A minibinder against bacterial archease

A helix-borne tyrosine, with a glutamate one turn away on either side, marks this site on the bacterial protein archease. A 77-residue minibinder meets it with strands and loops. All structures and effects described here are predictions from computation, and none has been checked by experiment.

Target sequence: MEKRYNFIDHTADIGIEVYGKDKKELFKNAGIGFFDLITDIKKIKEKISVDIEVNADNIEELMVIWLNELNYIFEVKNLVFTDFDIKKISDTHIKAVGKGERFNPNIHPMEEAVKSVTYHKIAVKKVKDGYYARVIFDI

Starting binder: DGEPLREFRLTAQGLNVKISLYETFLGRFLVKIAIDGKPIWQHVDDDEDRARALYEALVDDLRRHPARFLAAYAANR

Structure prediction before any mutation:
Amino acid sequence: MEKRYNFIDHTADIGIEVYGKDKKELFKNAGIGFFDLITDIKKIKEKISVDIEVNADNIEELMVIWLNELNYIFEVKNLVFTDFDIKKISDTHIKAVGKGERFNPNIHPMEEAVKSVTYHKIAVKKVKDGYYARVIFDI
Amino acid sequence: DGEPLREFRLTAQGLNVKISLYETFLGRFLVKIAIDGKPIWQHVDDDEDRARALYEALVDDLRRHPARFLAAYAANR
């Protein structure tokens, strides 16, 4: 049965664990889980689409850069996403369309604020029936 | 709207480095490094003075020690 993500909130670590049948689904679910950490994802409507493209040297770095770019878009461009269409993905590249709307504090509650997406305990690995990732945030 | 408070650009070893400081919508401060238009590193801070000091330190390091800067930030690329 398909699990998308769950939050890590124990000891000193705040983060997410993410699951996907392939790399596209893994990175899509990571983006969705990231915005569900920041706000209530059920309150985000798909009013606009935004192109997102980033590169990295390996898949673990790609996950960190992917989520940090989403945090940049949230913090600086005032946008929140509820879904993603992953157009292309490799171990070193992702091209996607984020679907969401302008952040409005009267609609979207602030749940968490992320200072950075870290490499602490980063994991992105192939598992029996797909992919698994673990990402820890600096809050 | 999305415009940096400060920005510094330098080309070193054939790479175009950009360091930017933003005020965020929520009143926080974001420092970002991009190389050849590709995001490499960022950090968000609640404290304006601390964020500006970080920005200035990164700019100074890039200006004075471009090879060391690139080894630290471009080695992941």

At the start, binder residues Y22 and L30 lie against target Y72 and V76, while binder K32 and R28 form salt bridges with target E69 and E75, respectively. Binder Q42 and V44 hydrogen-bond to the target backbone at N68 and K115, and binder L26 reaches from a loop to target F103 and M110. Each variant is made from the working design, the best so far, and every mutation is in the binder.

1. The mutations K32->M and A75->R are made together, and predicted affinity falls. Methionine still rests on target Y72 but cannot replace the lysine's salt bridge to E69, and the new arginine only grazes target E61. Binder Q42 gains a hydrogen bond to target N71, while binder L30 loses contact with target V76. The missing charge pair is a likely cause, though neither mutation is tested alone. The starting sequence remains the working design.

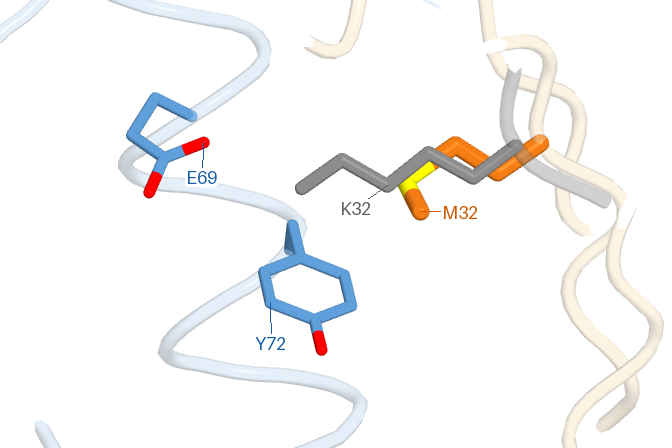
K32->M beside target E69 and Y72, with the old side chain in gray, the new one in orange and target residues in blue. The close-ups each come from a single predicted structure, whose polar contacts are dashed; only those that persist from model to model count as bonds in the text.

2. With L30->V and K32->T, the variant is expected to be a much weaker binder and is set aside. The original side chains cover target Y72 and V76 and pair with E69. The variant has no reliable modelled position, so its contacts are unknown, but two shorter, beta-branched residues may simply fail to reach the helix.

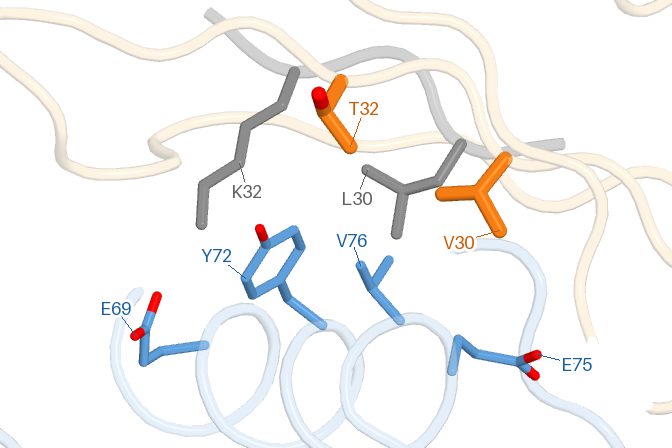
L30->V and K32->T with target E69, Y72, E75 and V76.

3. T24->K is computed to be strongly unfavorable. Threonine sits against target E75 and hydrogen-bonds to it, whereas the lysine variant cannot be placed with confidence. Although a positive charge might seem to suit a glutamate, the long side chain probably fits poorly here. Threonine stays.

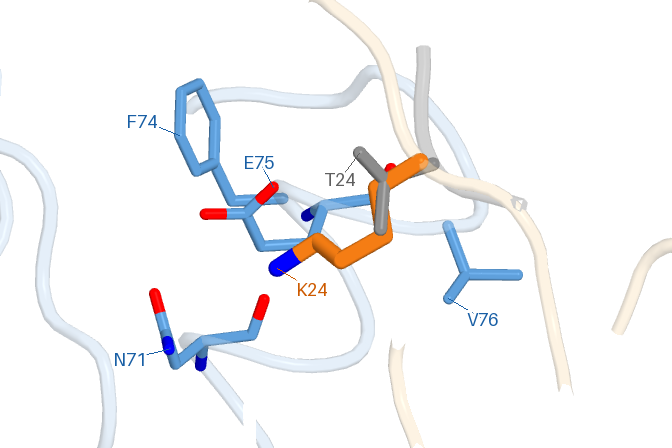
T24->K, overlaid on the earlier pose, near target N71, F74, E75 and V76.

4. When Q42->R is combined with V44->Q, predicted affinity decreases sharply, and both are discarded. Binder Q42 ordinarily bonds to the backbone of target N68, while V44 contacts target E75 and K115 and pairs backbone to backbone with the latter. No dependable arrangement emerges for the variant. Either mutation could disturb the close approach of this strand.

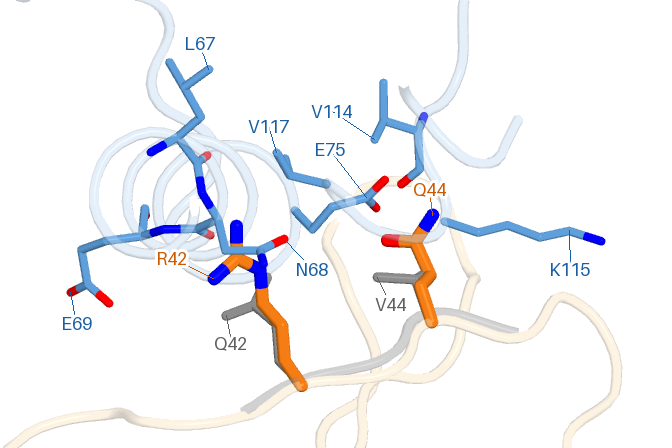
Q42->R and V44->Q, overlaid on the earlier pose, with target residues including N68, E75 and K115.

5. The pair K32->V and A75->V is computed to be highly unfavorable and is not kept. Neither valine holds a lasting contact with the target. Position 75 had little to lose, but position 32 gives up both target E69 and Y72, making it the likelier source of harm. Binder L30 and K38 also come away from target V76 and N55, although binder Q42 gains a hydrogen bond to target N71.

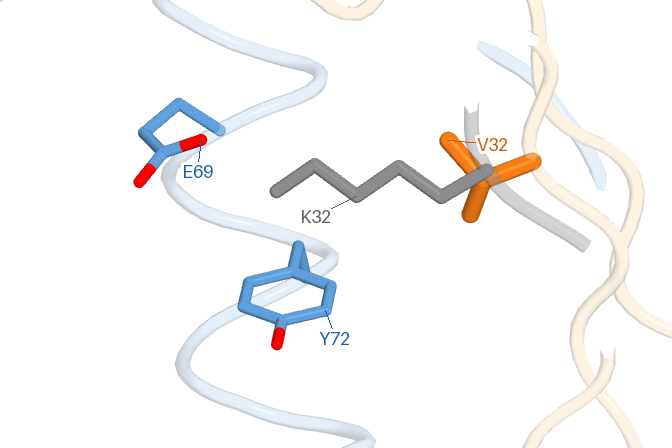
K32->V with target E69 and Y72.

6. For L26->T with Q42->L, predicted affinity decreases. Threonine leaves the hydrophobic patch of target F103 and M110 and merely brushes E75. Leucine at 42 still touches target N68, and its backbone bonds to target S116, but its side chain cannot donate the hydrogen bond to N68. Either loss may matter, and the working design is unchanged.

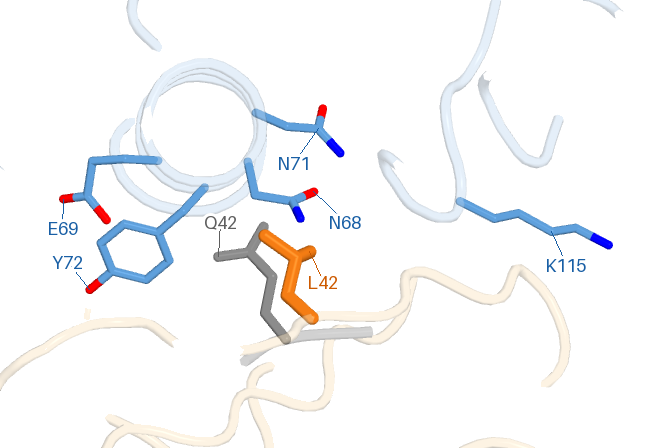
Q42->L among target N68, E69, N71, Y72 and K115.

7. R77->K leaves predicted affinity about level. The terminal arginine's salt bridge to target D57 gives way to a glancing contact between lysine and target E61. That bridge therefore seems to contribute little, perhaps because a chain end is mobile. Arginine is retained.

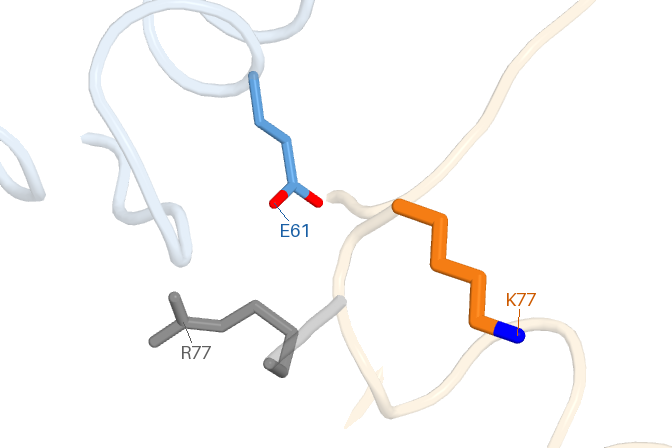
R77->K near target E61, with the old binder superimposed on the new pose.

8. Together, R28->K and Q42->N are computed to be roughly neutral and are not adopted. Target E75 loses its salt bridge with binder position 28 and its hydrogen bond with binder T24. Asparagine at 42 preserves the bond to the backbone of target N68 and adds one from its own backbone to target S116, while binder P39 settles against target V54 and E69. Gains and losses may cancel.

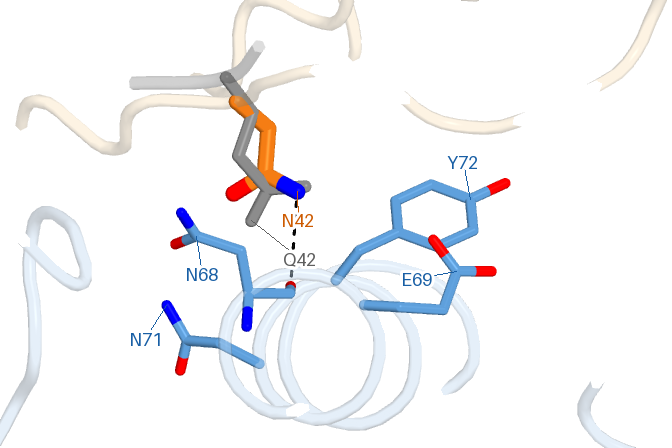
Q42->N with target N68, E69, N71 and Y72.

9. With F25->M, the variant is expected to bind about as well as the working design. Methionine keeps the contact with target N78, although the backbone hydrogen bond to target E75 is no longer seen. The aromatic ring appears dispensable, but with nothing gained, phenylalanine stays.

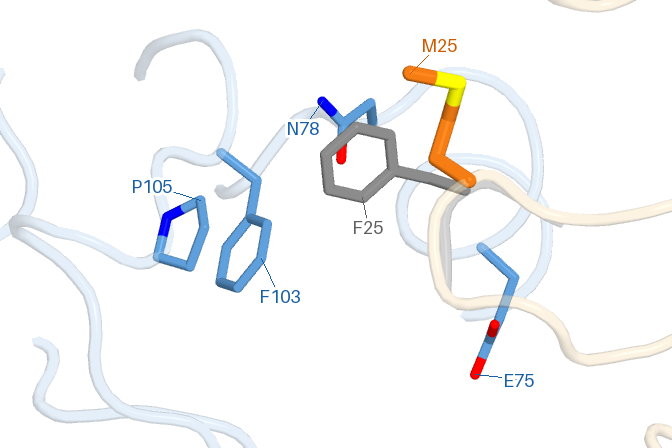
F25->M near target E75, N78, F103 and P105.

10. On making L30->G, predicted affinity falls steeply. Leucine supplies a nonpolar surface for target Y72 and V76; glycine has no side chain, and the variant finds no convincing position on the target. Glycine may also destabilize the strand. This single mutation supports an important role for L30, which is kept.

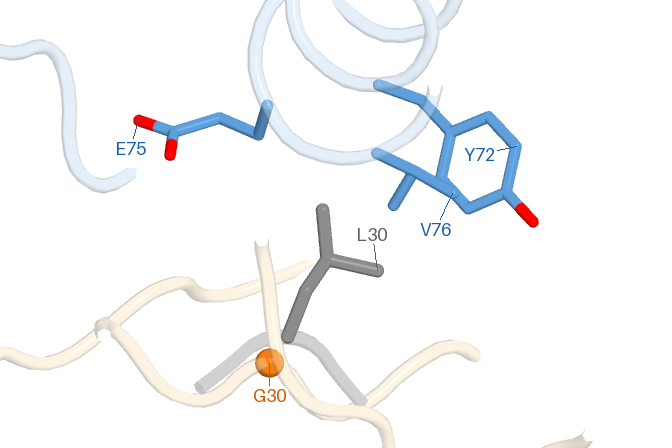
L30->G facing target Y72, E75 and V76.

11. K32->R is paired with Q42->N, and predicted affinity rises. Arginine maintains both the salt bridge to target E69 and the contact with Y72, whose ring may suit its flat guanidinium group. N42 again bonds to the backbone of target N68 and, through its own backbone, to target S116. Since Q42->N also appears in the neutral variant 8, it is tempting to credit arginine, but neither mutation is isolated. Both enter the working design.

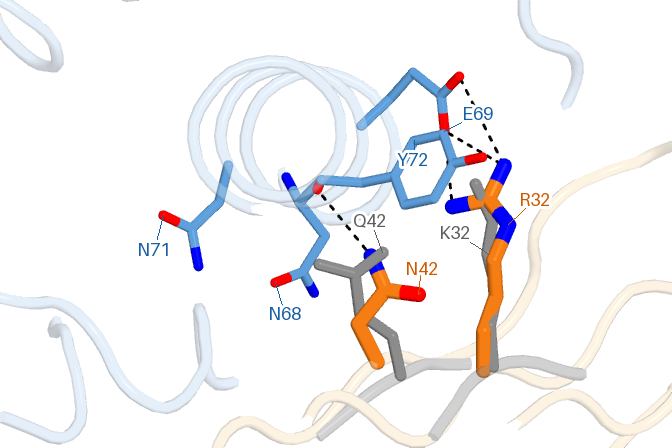
Q42->N and K32->R with target N68, E69, N71 and Y72.

12. The variant carrying D1->S and H43->R is expected to be a stronger binder. Histidine only skims target K115, S116 and D138, whereas the longer, positively charged arginine forms a salt bridge with D138. Position 1 has no persistent target contact in either form. The new bridge is the more plausible explanation, though an indirect effect of serine cannot be excluded. Both are carried forward.

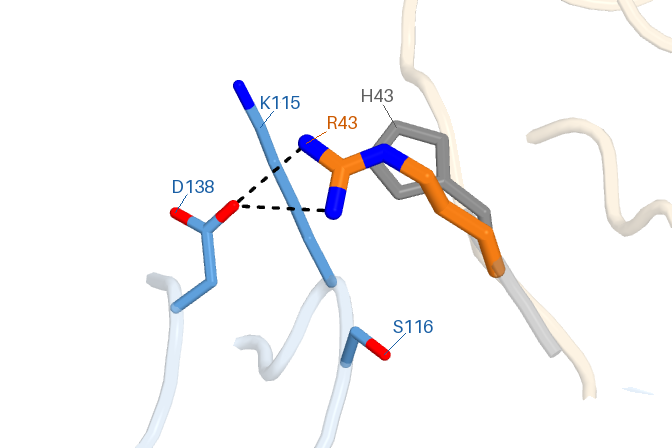
H43->R with target K115, S116 and D138.

13. N42->A is computed to be unfavorable. Alanine makes only faint contact with target N68, K115 and S116, and the hydrogen bonds to N68 and S116 both disappear. Because the latter comes from the binder's backbone, the side chain may also help to position the strand. Asparagine remains.

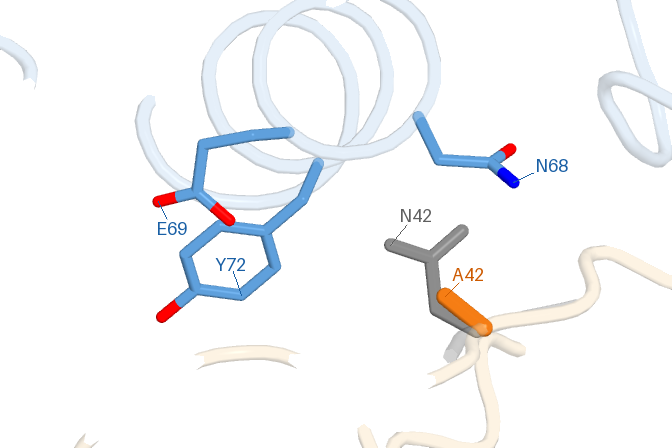
N42->A beside target N68, E69 and Y72.

14. With K38->E, predicted affinity increases. In the working design, lysine scarcely reaches target E53 and N55; glutamate lies against N55 and hydrogen-bonds to it. A carboxylate is a good acceptor for an asparagine amide, which probably explains the gain, even though binder R43 now sits near the like charge of target K115. The mutation joins the working design.

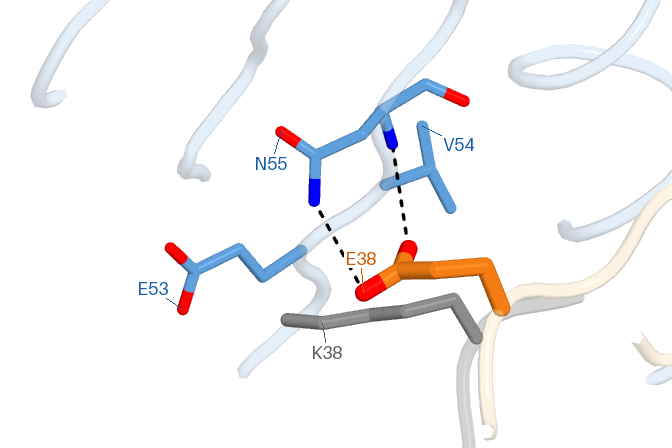
K38->E alongside target E53, V54 and N55.

15. F25->H and N76->T are introduced together, and predicted affinity falls markedly. Histidine keeps the backbone bond to target E75 and adds hydrogen bonds to target N78 and the backbone of F74, but gives up phenylalanine's contacts with target V76 and K77. Threonine leaves target D57, binder L26 shifts from target F103 to F74, and binder E38 no longer rests against target N55. Enclosing a polar ring may be costly, but the contacts do not readily explain so large a loss. Neither mutation is kept.

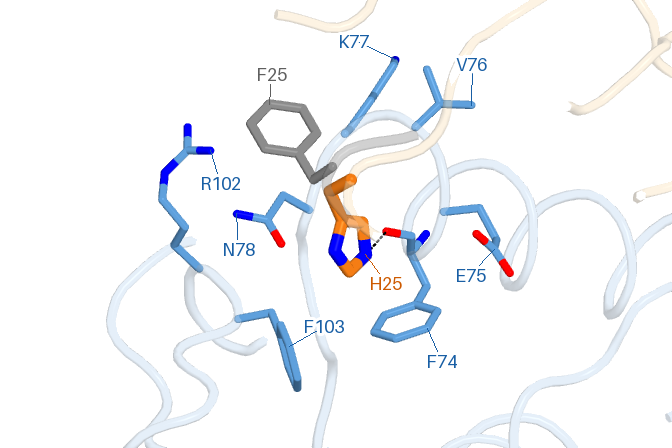
F25->H among target residues including F74, E75, N78 and F103.

16. P39->T is expected to give a far weaker binder. Proline lies against target V54 and E69. Threonine leaves V54 and hydrogen-bonds to E69, which loses its salt bridge with binder R32. The new bond seems to come at the expense of a more valuable one, and proline's backbone constraint may be missed too. Proline stays.

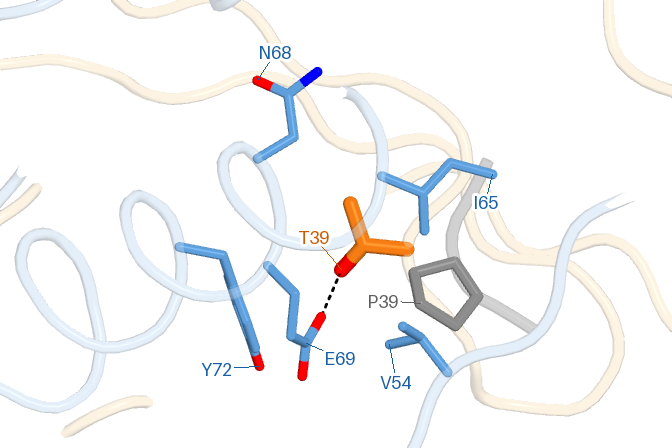
P39->T with target V54, I65, N68, E69 and Y72.

17. For R32->Y with E38->L, predicted affinity decreases, and the working design stands. Tyrosine touches target E69 and Y72 but offers E69 a hydrogen bond in place of a salt bridge. Leucine abandons target N55 for E53. Among other shifts, binder N42 loses its bond to target S116, while binder Y22 bonds to target Y72 and binder D46 pairs with target K115. These additions apparently fail to repay the losses, which cannot be assigned to one mutation.

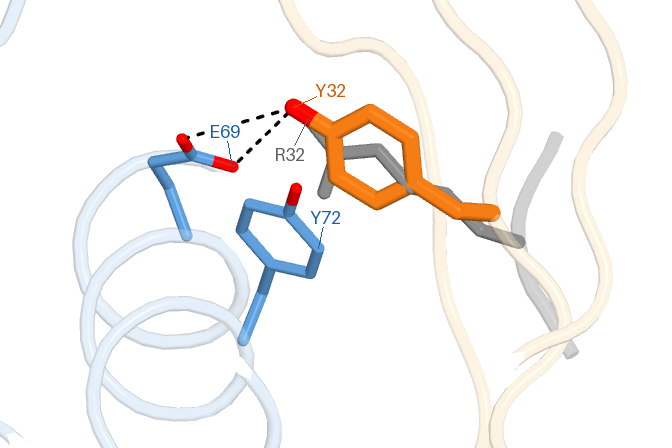
R32->Y with target E69 and Y72.

18. L26->M with R77->H leaves predicted affinity essentially unchanged. Methionine meets target F103 and M110 more loosely than leucine does, and position 77 moves from target D57 to Y119. Both positions may tolerate these substitutions, or their effects may offset each other. Neither is adopted.

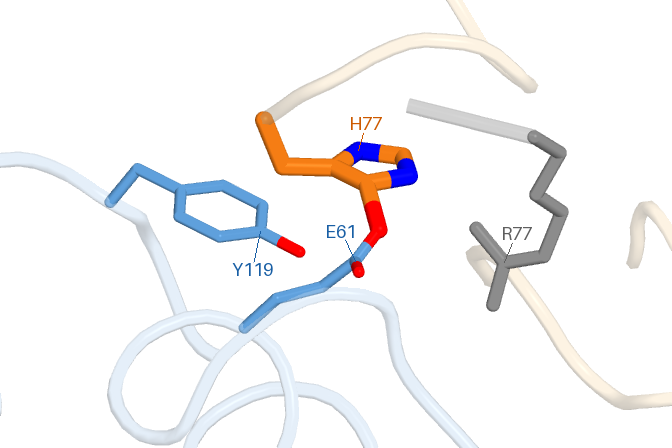
R77->H near target E61 and Y119, with the old binder superimposed on the new pose.

19. E38->D is computed to be about neutral. The shorter aspartate loses the close packing against target N55 but keeps the hydrogen bond, suggesting that the carboxylate matters more than side-chain length. Glutamate is retained.

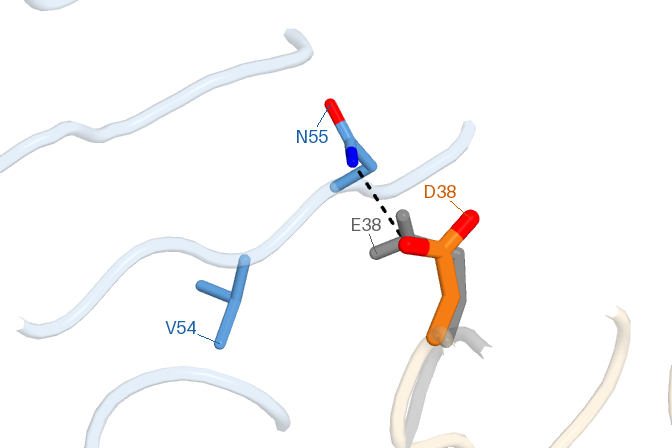
E38->D beside target V54 and N55.

The best design overall is variant 14, which carries D1->S, K32->R, K38->E, Q42->N and H43->R. It is expected to be a much stronger binder than the starting design, and its interface is modelled with confidence.

Final binder: SGEPLREFRLTAQGLNVKISLYETFLGRFLVRIAIDGEPIWNRVDDDEDRARALYEALVDDLRRHPARFLAAYAANR

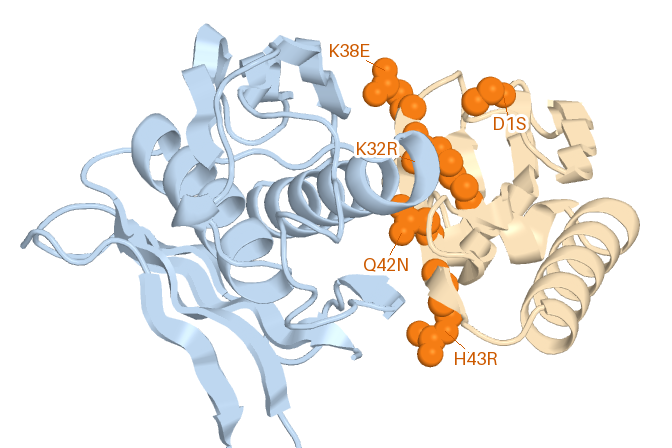
The final complex, with the target in pale blue, the binder in pale orange and side chains that differ from the start as orange spheres.

Against this target, the predictions favor hydrophobic cover for Y72 and V76, supplied by binder Y22 and L30, flanked by positive charges. Binder position 32 does best with a long basic side chain that both rests on target Y72 and pairs with E69, with binder P39 alongside. On the other flank, binder T24 and R28 meet target E75, and nonpolar loop residues at 25 and 26 reach target N78, F103 and M110.

Along the binder's fourth strand, the predictions favor a carboxylate at 38 for target N55, an amide at 42 for the backbone of target N68, and probably arginine at 43 for target D138, with V44 left to pair with the backbone of target K115. The binder's last residue appears more forgiving. The changes computed to be worth avoiding are shrinking L30, removing the charge at 32, placing lysine at 24 and stripping the amide from 42. Nor do the predictions reward extra hydrogen bonds that displace established contacts, as threonine at 39 shows.